Client: The target is a LysR family transcriptional regulator from Enterobacteriaceae: MVLLMLSEILNGNGMRHDFNDYVVFMAVAQECSFSRTAVRLGISASTLSHTIRRLEERVGMPLLMRTTRRVAVTEAGKQLLLTLEPGLARIEAGVTAL

The starting antibody Fv, numbered sequentially along each chain, is: VH: DVQLQESGPSLVKPSQTLSLTCSVTGDSIADNGWSWIRKFPGNRLEYMGYVDISGSTYYNPSLKSRISITRDTSKNQYYLDLNSVTTEDTATYYCANEDLDYWGQGTLVTVSA VL: DIVLTQSPATLSVTPGNSVSLSCRASQSIKDELHWYQQKSHESPRLLIKFAKFLHSGIPSRFSGSGSGTDFTLSINSVETEDFGMYFCQQSETDPLTFGGGTKLEIK

This is the structural model for those sequences.
Amino acid sequence: MVLLMLSEILNGNGMRHDFNDYVVFMAVAQECSFSRTAVRLGISASTLSHTIRRLEERVGMPLLMRTTRRVAVTEAGKQLLLTLEPGLARIEAGVTAL
Amino acid sequence: DVQLQESGPSLVKPSQTLSLTCSVTGDSIADNGWSWIRKFPGNRLEYMGYVDISGSTYYNPSLKSRISITRDTSKNQYYLDLNSVTTEDTATYYCANEDLDYWGQGTLVTVSA
Amino acid sequence: DIVLTQSPATLSVTPGNSVSLSCRASQSIKDELHWYQQKSHESPRLLIKFAKFLHSGIPSRFSGSGSGTDFTLSINSVETEDFGMYFCQQSETDPLTFGGGTKLEIK
Repeated sequence: MVLLMLSEILNGNGMRHDFNDYVVFMAVAQECSFSRTAVRLGISASTLSHTIRRLEERVGMPLLMRTTRRVAVTEAGKQLLLTLEPGLARIEAGVTAL
Repeated sequence: DVQLQESGPSLVKPSQTLSLTCSVTGDSIADNGWSWIRKFPGNRLEYMGYVDISGSTYYNPSLKSRISITRDTSKNQYYLDLNSVTTEDTATYYCANEDLDYWGQGTLVTVSA
Repeated sequence: DIVLTQSPATLSVTPGNSVSLSCRASQSIKDELHWYQQKSHESPRLLIKFAKFLHSGIPSRFSGSGSGTDFTLSINSVETEDFGMYFCQQSETDPLTFGGGTKLEIK
């Protein structure tokens, strides 16, 4: 009966926005550096910071800590990565198998 | 799109506190870290310190306990205070983002009796 | 502190020729070396991040190379607007430090 919630989750436009933000988060977590990630992705440091802030607002909690020049992943961020990494790999495998 | 502008006095007397403001437009200062740098006569650049997104600070040990960097997110400004200045603190002072990707125009501060 | 030594201190060049500027670190800084240009009465302008990555909006005649302790900024076919000061800066270890600069001037 409640297919509307599932259709919102499977909405390509909504999923694409969420996936891009999650991919940016995964890149920052891997590089442990906002500056390196901004360079690697070819975006400004400001754009990168806004993207991370927007994702954290949507998730409802911090995923990264910037208390010095270094970047660390929070416990919530580590939990999210455990889901994101296999999930992205399965999507990529599905696309490649086409 | 992000612009930084330094402001404050151009002349400070020895033993006083040098106080500068960096006004940021085009972005919220709460979303980034911010730095101060100075350039002495003779083209020597010195990194002074930063305030990060959490409000934590780092200060160059060369400035010891003379330096303070603070911010006011409601005004979208951050500040430099340098205590007990001498003529050796005469320099052009720049604000910049934490990683020094973009800088303000700089303001010359002369320390003179 | 990590000392960055830039050479030469002054480089005179005729527009159209190519040049290379050197920056050497007192210890390994990996790829944590960045290049800035500063013209008279202007603020520093980022050219190159992490030794080799051209910053957005910087002409492709600028390039960077090196790692560890030895770094080079190259300018192919120098233009009149390229004259000014060039600084390297390291971000491997706090405090961040700058080189003493190379002045690029018209011959």

Consultant: Every structure and every effect on binding here is a computational prediction, not a measurement.

Client: Real talk, is heavy-chain D99I + light-chain F53Y bad news for binding?

Consultant: Yes, predicted binding suffers, so the start remains the working design. Heavy-chain Asp99 forms a salt bridge with target Arg69, and light-chain Phe53 rests against target Val39. Isoleucine cannot pair with a charge, which may matter, but the variant cannot be placed reliably.

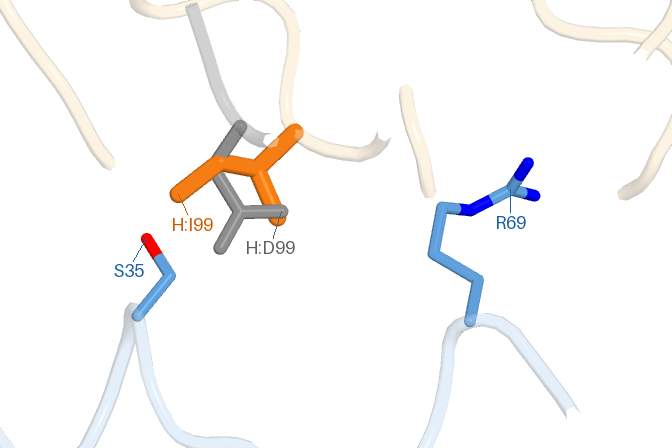
Heavy-chain D99I is shown with the old side chain gray, the new one orange, and target Ser35 and Arg69 blue. In every panel, a dashed line is a polar contact in that particular model; a bond that most other predictions lack is treated as absent in the text.

Client: Does heavy-chain D27F + D31S + light-chain L96I weaken or strengthen binding?

Consultant: It weakens predicted binding sharply. Originally, heavy-chain Asp27 hydrogen-bonds to target Ser46 and His50, heavy-chain Asp31 pairs with target Arg53, and light-chain Leu96 touches target Arg69. The new contacts are uncertain, but phenylalanine cannot make aspartate's hydrogen bonds.

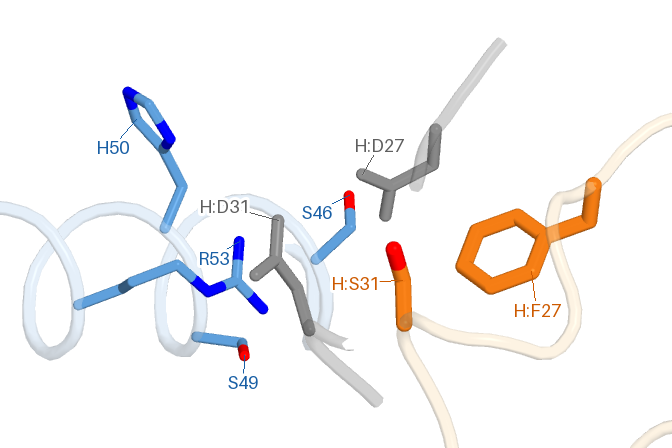
Heavy-chain D27F + D31S is shown with target Ser46, Ser49, His50 and Arg53.

Client: Should heavy-chain N32D + E98Y be avoided?

Consultant: Not necessarily; it is predicted to be neutral, though it is not kept. Heavy-chain position 32 gives up only glancing contacts. Heavy-chain Tyr98 loses glutamate's salt bridge to target Arg66, but lies against Arg69 and hydrogen-bonds to the target backbone there and at Thr68, which may compensate.

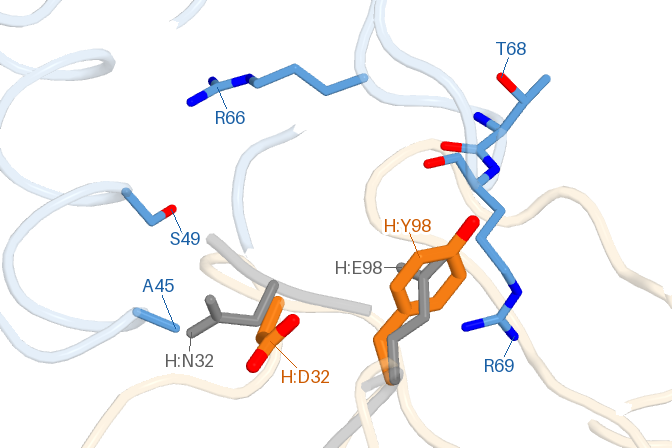
Heavy-chain N32D + E98Y is shown with target Ala45, Ser49, Arg66, Thr68 and Arg69.

Client: Is heavy-chain D27E + light-chain L96H bad news?

Consultant: No, modelled binding holds steady, and the working design stays. The longer heavy-chain Glu27 keeps its charge but loses the bonds to target Ser46 and His50. Light-chain His96 adds a hydrogen bond to target Arg69, possibly offsetting that.

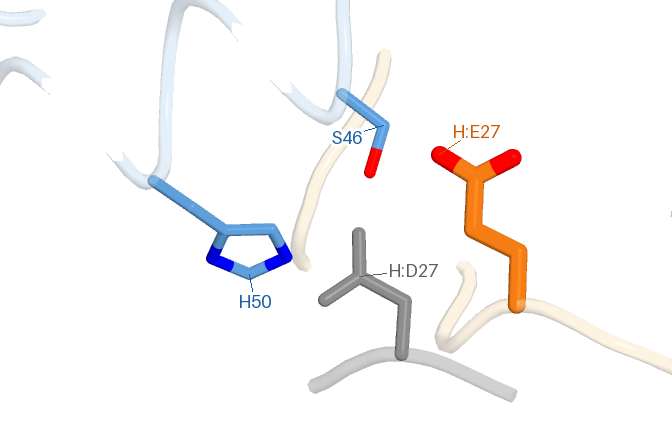
Heavy-chain D27E is shown with target Ser46 and His50.

Client: Does light-chain K49A + F50R weaken or strengthen binding?

Consultant: It greatly weakens computed binding. Light-chain Lys49 only grazes the target, whereas its neighbour Phe50 covers target Ser35, Arg36 and Val39. No dependable arrangement emerges, but a positive charge beside target Arg36 seems a poor substitute for that ring.

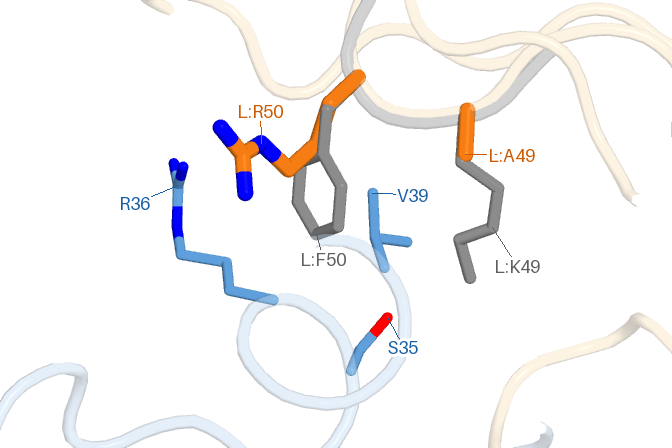
Light-chain K49A + F50R is overlaid on the earlier design's pose, beside target Ser35, Arg36 and Val39.

Client: Should light-chain F50H + D94E be avoided?

Consultant: Yes, predicted binding drops steeply. Histidine makes the ring facing target Val39 more polar, and glutamate lengthens the acid that pairs with target Arg69. Either could hurt; the resulting geometry is unclear.

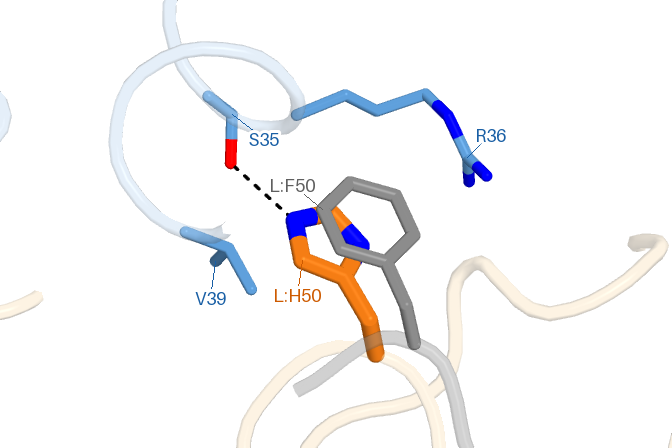
Light-chain F50H is shown with target Ser35, Arg36 and Val39.

Client: Is heavy-chain E98N + light-chain L96T bad news?

Consultant: Yes, binding is expected to suffer. Asparagine removes the charge paired with target Arg66, and threonine offers target Arg69 less nonpolar surface. Perhaps asparagine cannot compensate as tyrosine might, but the structure is too uncertain to say.

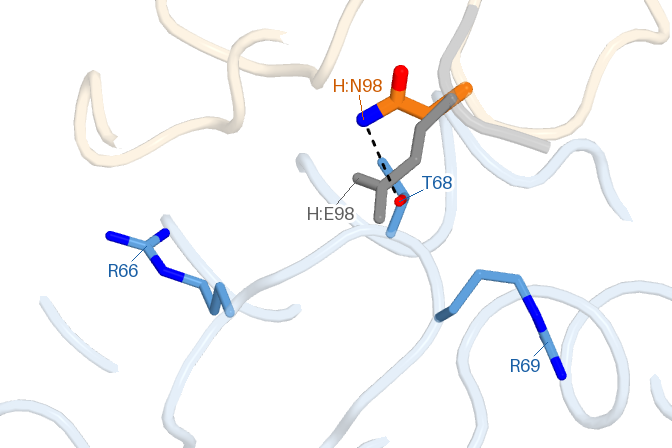
Heavy-chain E98N is shown with target Arg66, Thr68 and Arg69.

Client: Does light-chain K49T + F50S weaken or strengthen binding?

Consultant: It weakens predicted binding severely, leaving no trustworthy placement. Serine is probably too small and polar to cover target Ser35, Arg36 and Val39. Three large losses now share the removal of light-chain Phe50, though none isolates it.

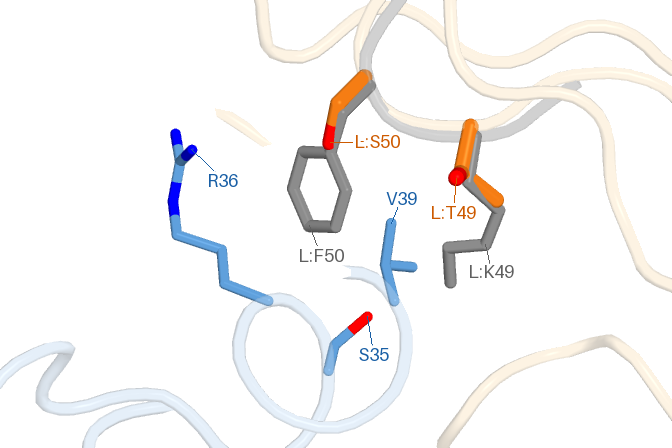
Light-chain K49T + F50S is overlaid on the earlier design's pose, beside target Ser35, Arg36 and Val39.

Client: Should heavy-chain Y50V + light-chain F53L be avoided?

Consultant: Yes, computed binding drops. Heavy-chain Tyr50 lies against target Thr68 and Arg69, and light-chain Phe53 against target Val39. Both rings become smaller aliphatic groups, but without reliable new contacts the loss is unexplained.

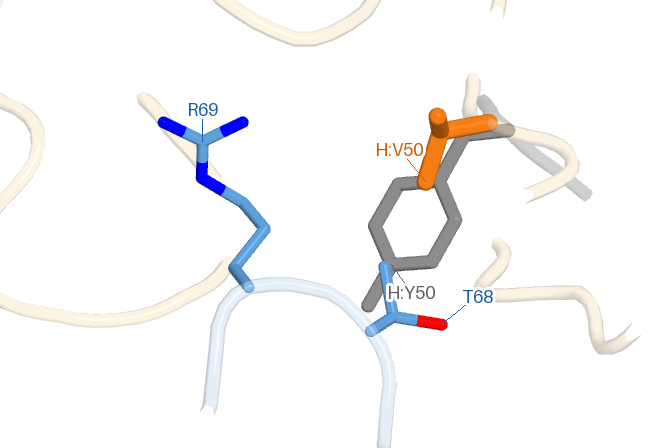
Heavy-chain Y50V is shown with target Thr68 and Arg69.

Client: Real talk, is heavy-chain D31I + Y58W bad news?

Consultant: No, good news: predicted binding rises, and this becomes the working design. Heavy-chain Ile31 trades the salt bridge with target Arg53 for packing along Ser49, His50 and Arg53, suggesting that this helix welcomes a nonpolar partner. Heavy-chain Asn32 gains a hydrogen bond to target Ser49, while heavy-chain Glu98 loses its bridge to target Arg66. Neither ring at heavy-chain position 58 makes steady contact here, although an indirect contribution is possible.

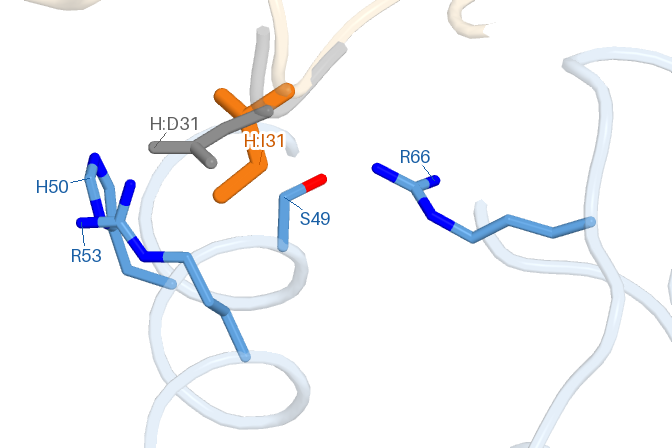
Heavy-chain D31I is shown with target Ser49, His50, Arg53 and Arg66.

Client: Does heavy-chain N32Q + Y50R weaken or strengthen binding?

Consultant: It strengthens modelled binding, and both mutations are kept. Heavy-chain Gln32 loses the bond to target Ser49, while heavy-chain Arg50 lies against target Thr68 and Arg69, bringing like charges close. Gains elsewhere may outweigh these costs: heavy-chain Ile31 reaches target Ser46, and the backbone of light-chain Ser91 hydrogen-bonds to target Arg69.

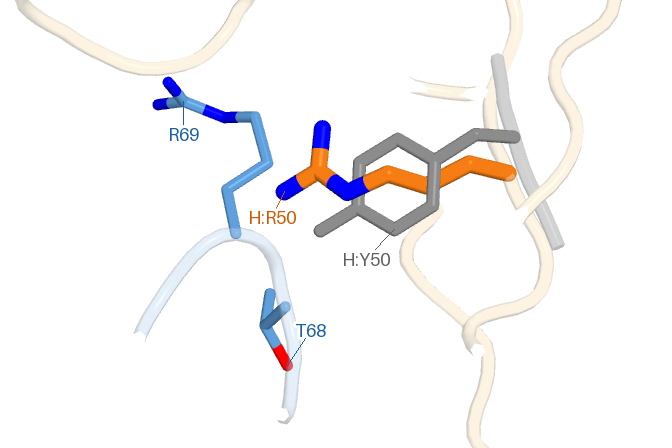
Heavy-chain Y50R is shown with target Thr68 and Arg69.

Client: Should heavy-chain R50G + light-chain F50L be avoided?

Consultant: Not necessarily; predicted binding is about level, and the working design stands. Glycine sheds both packing and likely repulsion at target Arg69, and the light-chain Ser91 bond disappears. Light-chain Leu50 still covers target Arg36 and Val39, suggesting that hydrophobic bulk matters more there than aromaticity.

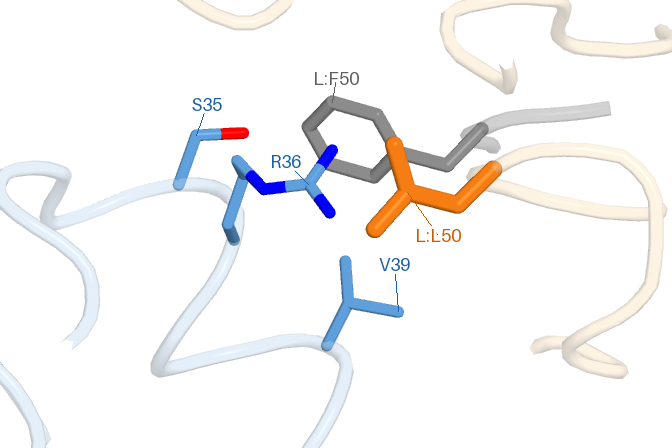
Light-chain F50L is shown with target Ser35, Arg36 and Val39.

Client: Is heavy-chain D27R + E98D + light-chain T93N bad news?

Consultant: Yes, computed binding suffers badly. The charge facing target Ser46 and His50 is reversed, and the acid reaching the backbone of target Arg69 is shortened. Light-chain Thr93 only brushes that arginine, so I suspect the heavy-chain mutations, though the new contacts are unresolved.

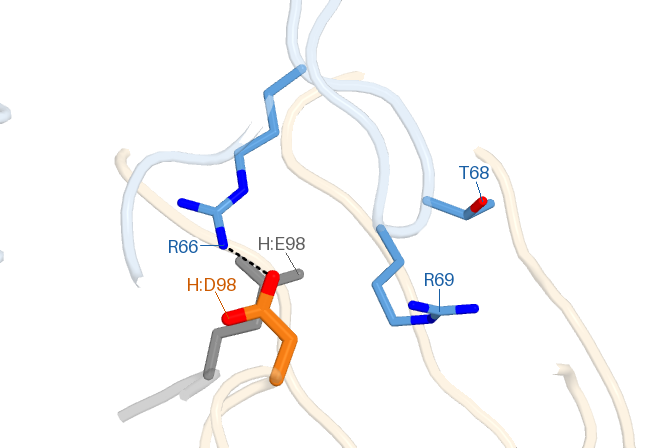
Heavy-chain E98D is shown with target Arg66, Thr68 and Arg69.

Client: Does heavy-chain D27T + light-chain D94Q weaken or strengthen binding?

Consultant: It weakens predicted binding greatly, with no credible docking. Two acids become neutral: one bonded to target Ser46 and His50, the other paired with target Arg69. Polarity alone may not replace their charge.

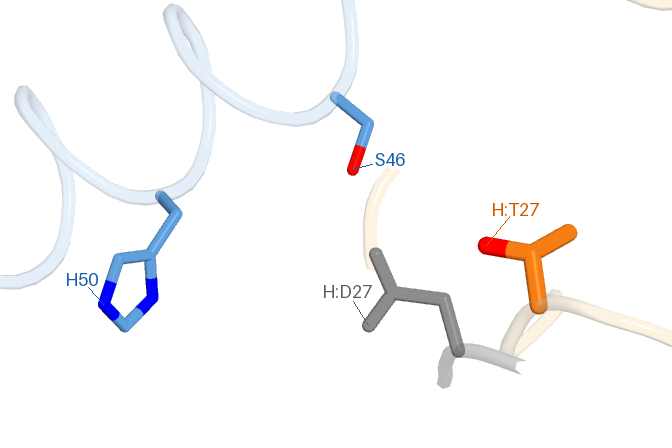
Heavy-chain D27T is shown with target Ser46 and His50.

Client: Should heavy-chain D27V + light-chain E32Y be avoided?

Consultant: Yes, expected binding falls sharply. Valine's side chain cannot hydrogen-bond to target Ser46 or His50, and tyrosine cannot reproduce light-chain Glu32's salt bridge with target Arg36. Both are plausible causes, although the variant's position is uncertain.

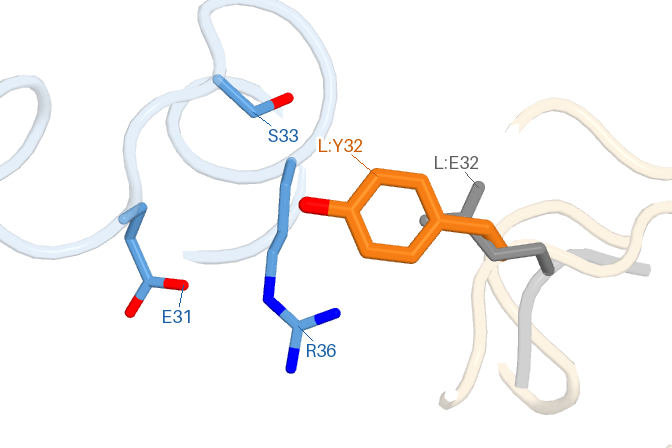
Light-chain E32Y is shown with target Glu31, Ser33 and Arg36.

Client: Is heavy-chain D27L + W58A bad news?

Consultant: Yes, predicted binding suffers heavily. Heavy-chain Leu27 still touches target Ser46 and His50, but without hydrogen bonds. Alanine loses the contact that heavy-chain Trp58 now makes with target Thr68, and heavy-chain Ile31 leaves target Ser46. Lost bonding and lost packing may both contribute.

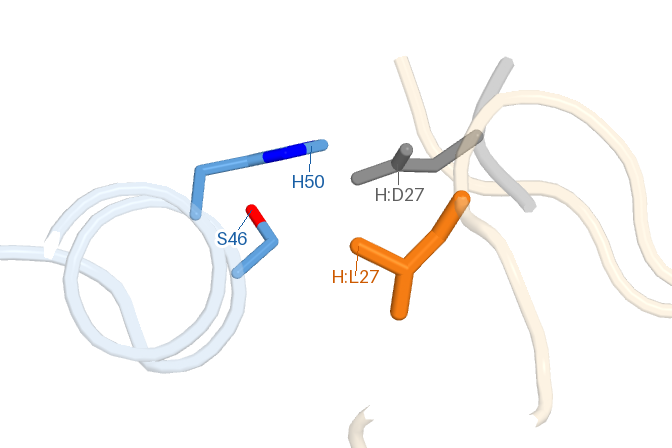
Heavy-chain D27L is shown with target Ser46 and His50.

Client: Does light-chain D31Q + L96W weaken or strengthen binding?

Consultant: It weakens modelled binding. Light-chain Gln31 loses aspartate's salt bridge to target Arg36, while light-chain Trp96 rests on target Arg69 as leucine does. The missing bridge is the likelier cause.

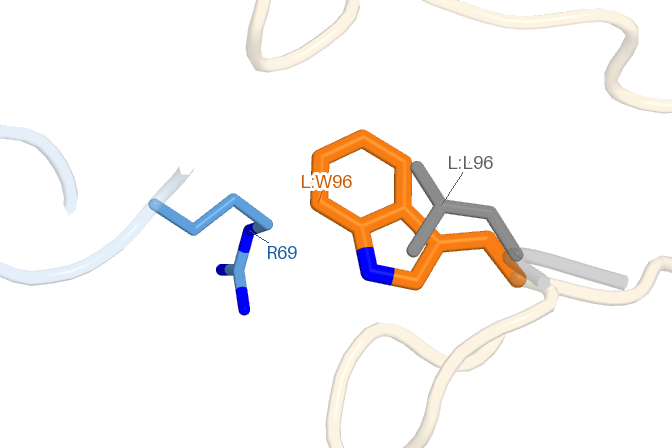
Light-chain L96W is shown with target Arg69.

Client: Should heavy-chain D52I + I53D + light-chain F53N be avoided?

Consultant: No, it boosts predicted binding, and all three are kept. Heavy-chain Ile52 spreads across target Arg66, Thr67 and Thr68, while heavy-chain Arg50 takes over aspartate's hydrogen bond to the target Thr68 backbone. Heavy-chain Asp53 replaces packing against target Arg66 with a salt bridge, and light-chain Asn53 still touches target Val39. The swap seems to match this target surface better, even though heavy-chain Ile31 and Arg50 lose their packing against target Ser46 and Arg69, respectively.

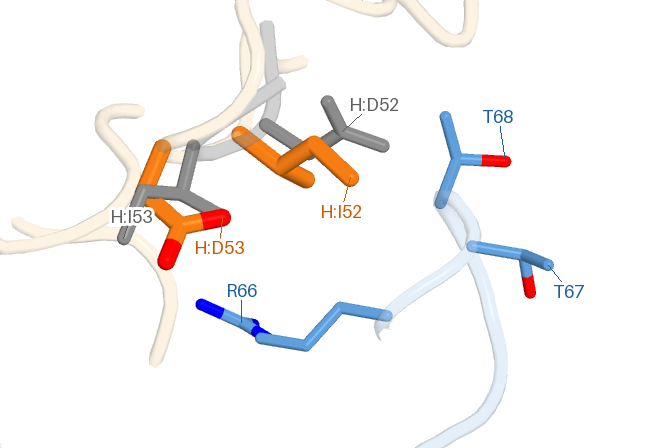
Heavy-chain D52I + I53D is shown with target Arg66, Thr67 and Thr68.

Client: Which design comes out best overall?

Consultant: The one carrying heavy-chain D31I + N32Q + Y50R + D52I + I53D + Y58W and light-chain F53N. It is predicted to bind far better than the start, with moderate confidence in its interface: VH: DVQLQESGPSLVKPSQTLSLTCSVTGDSIAIQGWSWIRKFPGNRLEYMGRVIDSGSTWYNPSLKSRISITRDTSKNQYYLDLNSVTTEDTATYYCANEDLDYWGQGTLVTVSA VL: DIVLTQSPATLSVTPGNSVSLSCRASQSIKDELHWYQQKSHESPRLLIKFAKNLHSGIPSRFSGSGSGTDFTLSINSVETEDFGMYFCQQSETDPLTFGGGTKLEIK

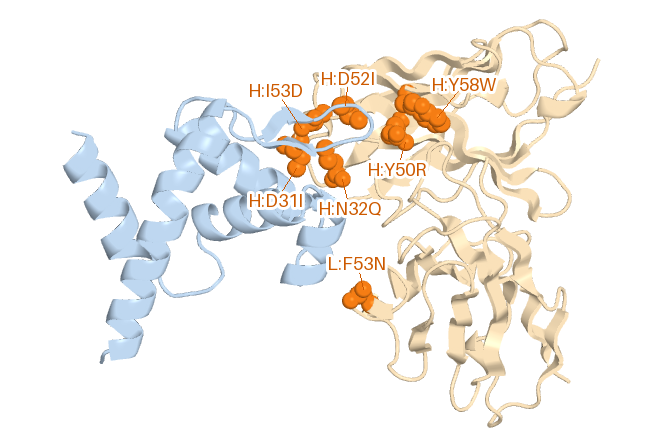
The final complex is shown with the target pale blue, the binder pale orange, and side chains that differ from the start as orange spheres.

Client: What does this target want from a binder?

Consultant: The predictions favor well-placed acids alongside hydrophobic packing, though mutations always come in groups, so individual roles are inferred. Light-chain Asp31 and Glu32 pair with target Arg36, and heavy-chain Asp53 and, once again, Glu98 pair with target Arg66. Heavy-chain position 27 prefers an acid near target Ser46 and His50.

Hydrophobic side chains suit heavy-chain position 31 against the target's Ser49 to Arg53 helix, heavy-chain positions 52 and 58 around target Thr68, and light-chain position 50 over target Arg36 and Val39. Not every arginine needs a salt bridge: target Arg53 and Arg69 end up hydrogen-bonded to the antibody's backbone.

The predictions argue against nonacidic residues at heavy-chain position 27, polar or charged ones at light-chain position 50, and removing the acids facing target Arg36. They also suggest caution in shortening heavy-chain Glu98 or replacing heavy-chain Asp99 or light-chain Asp94.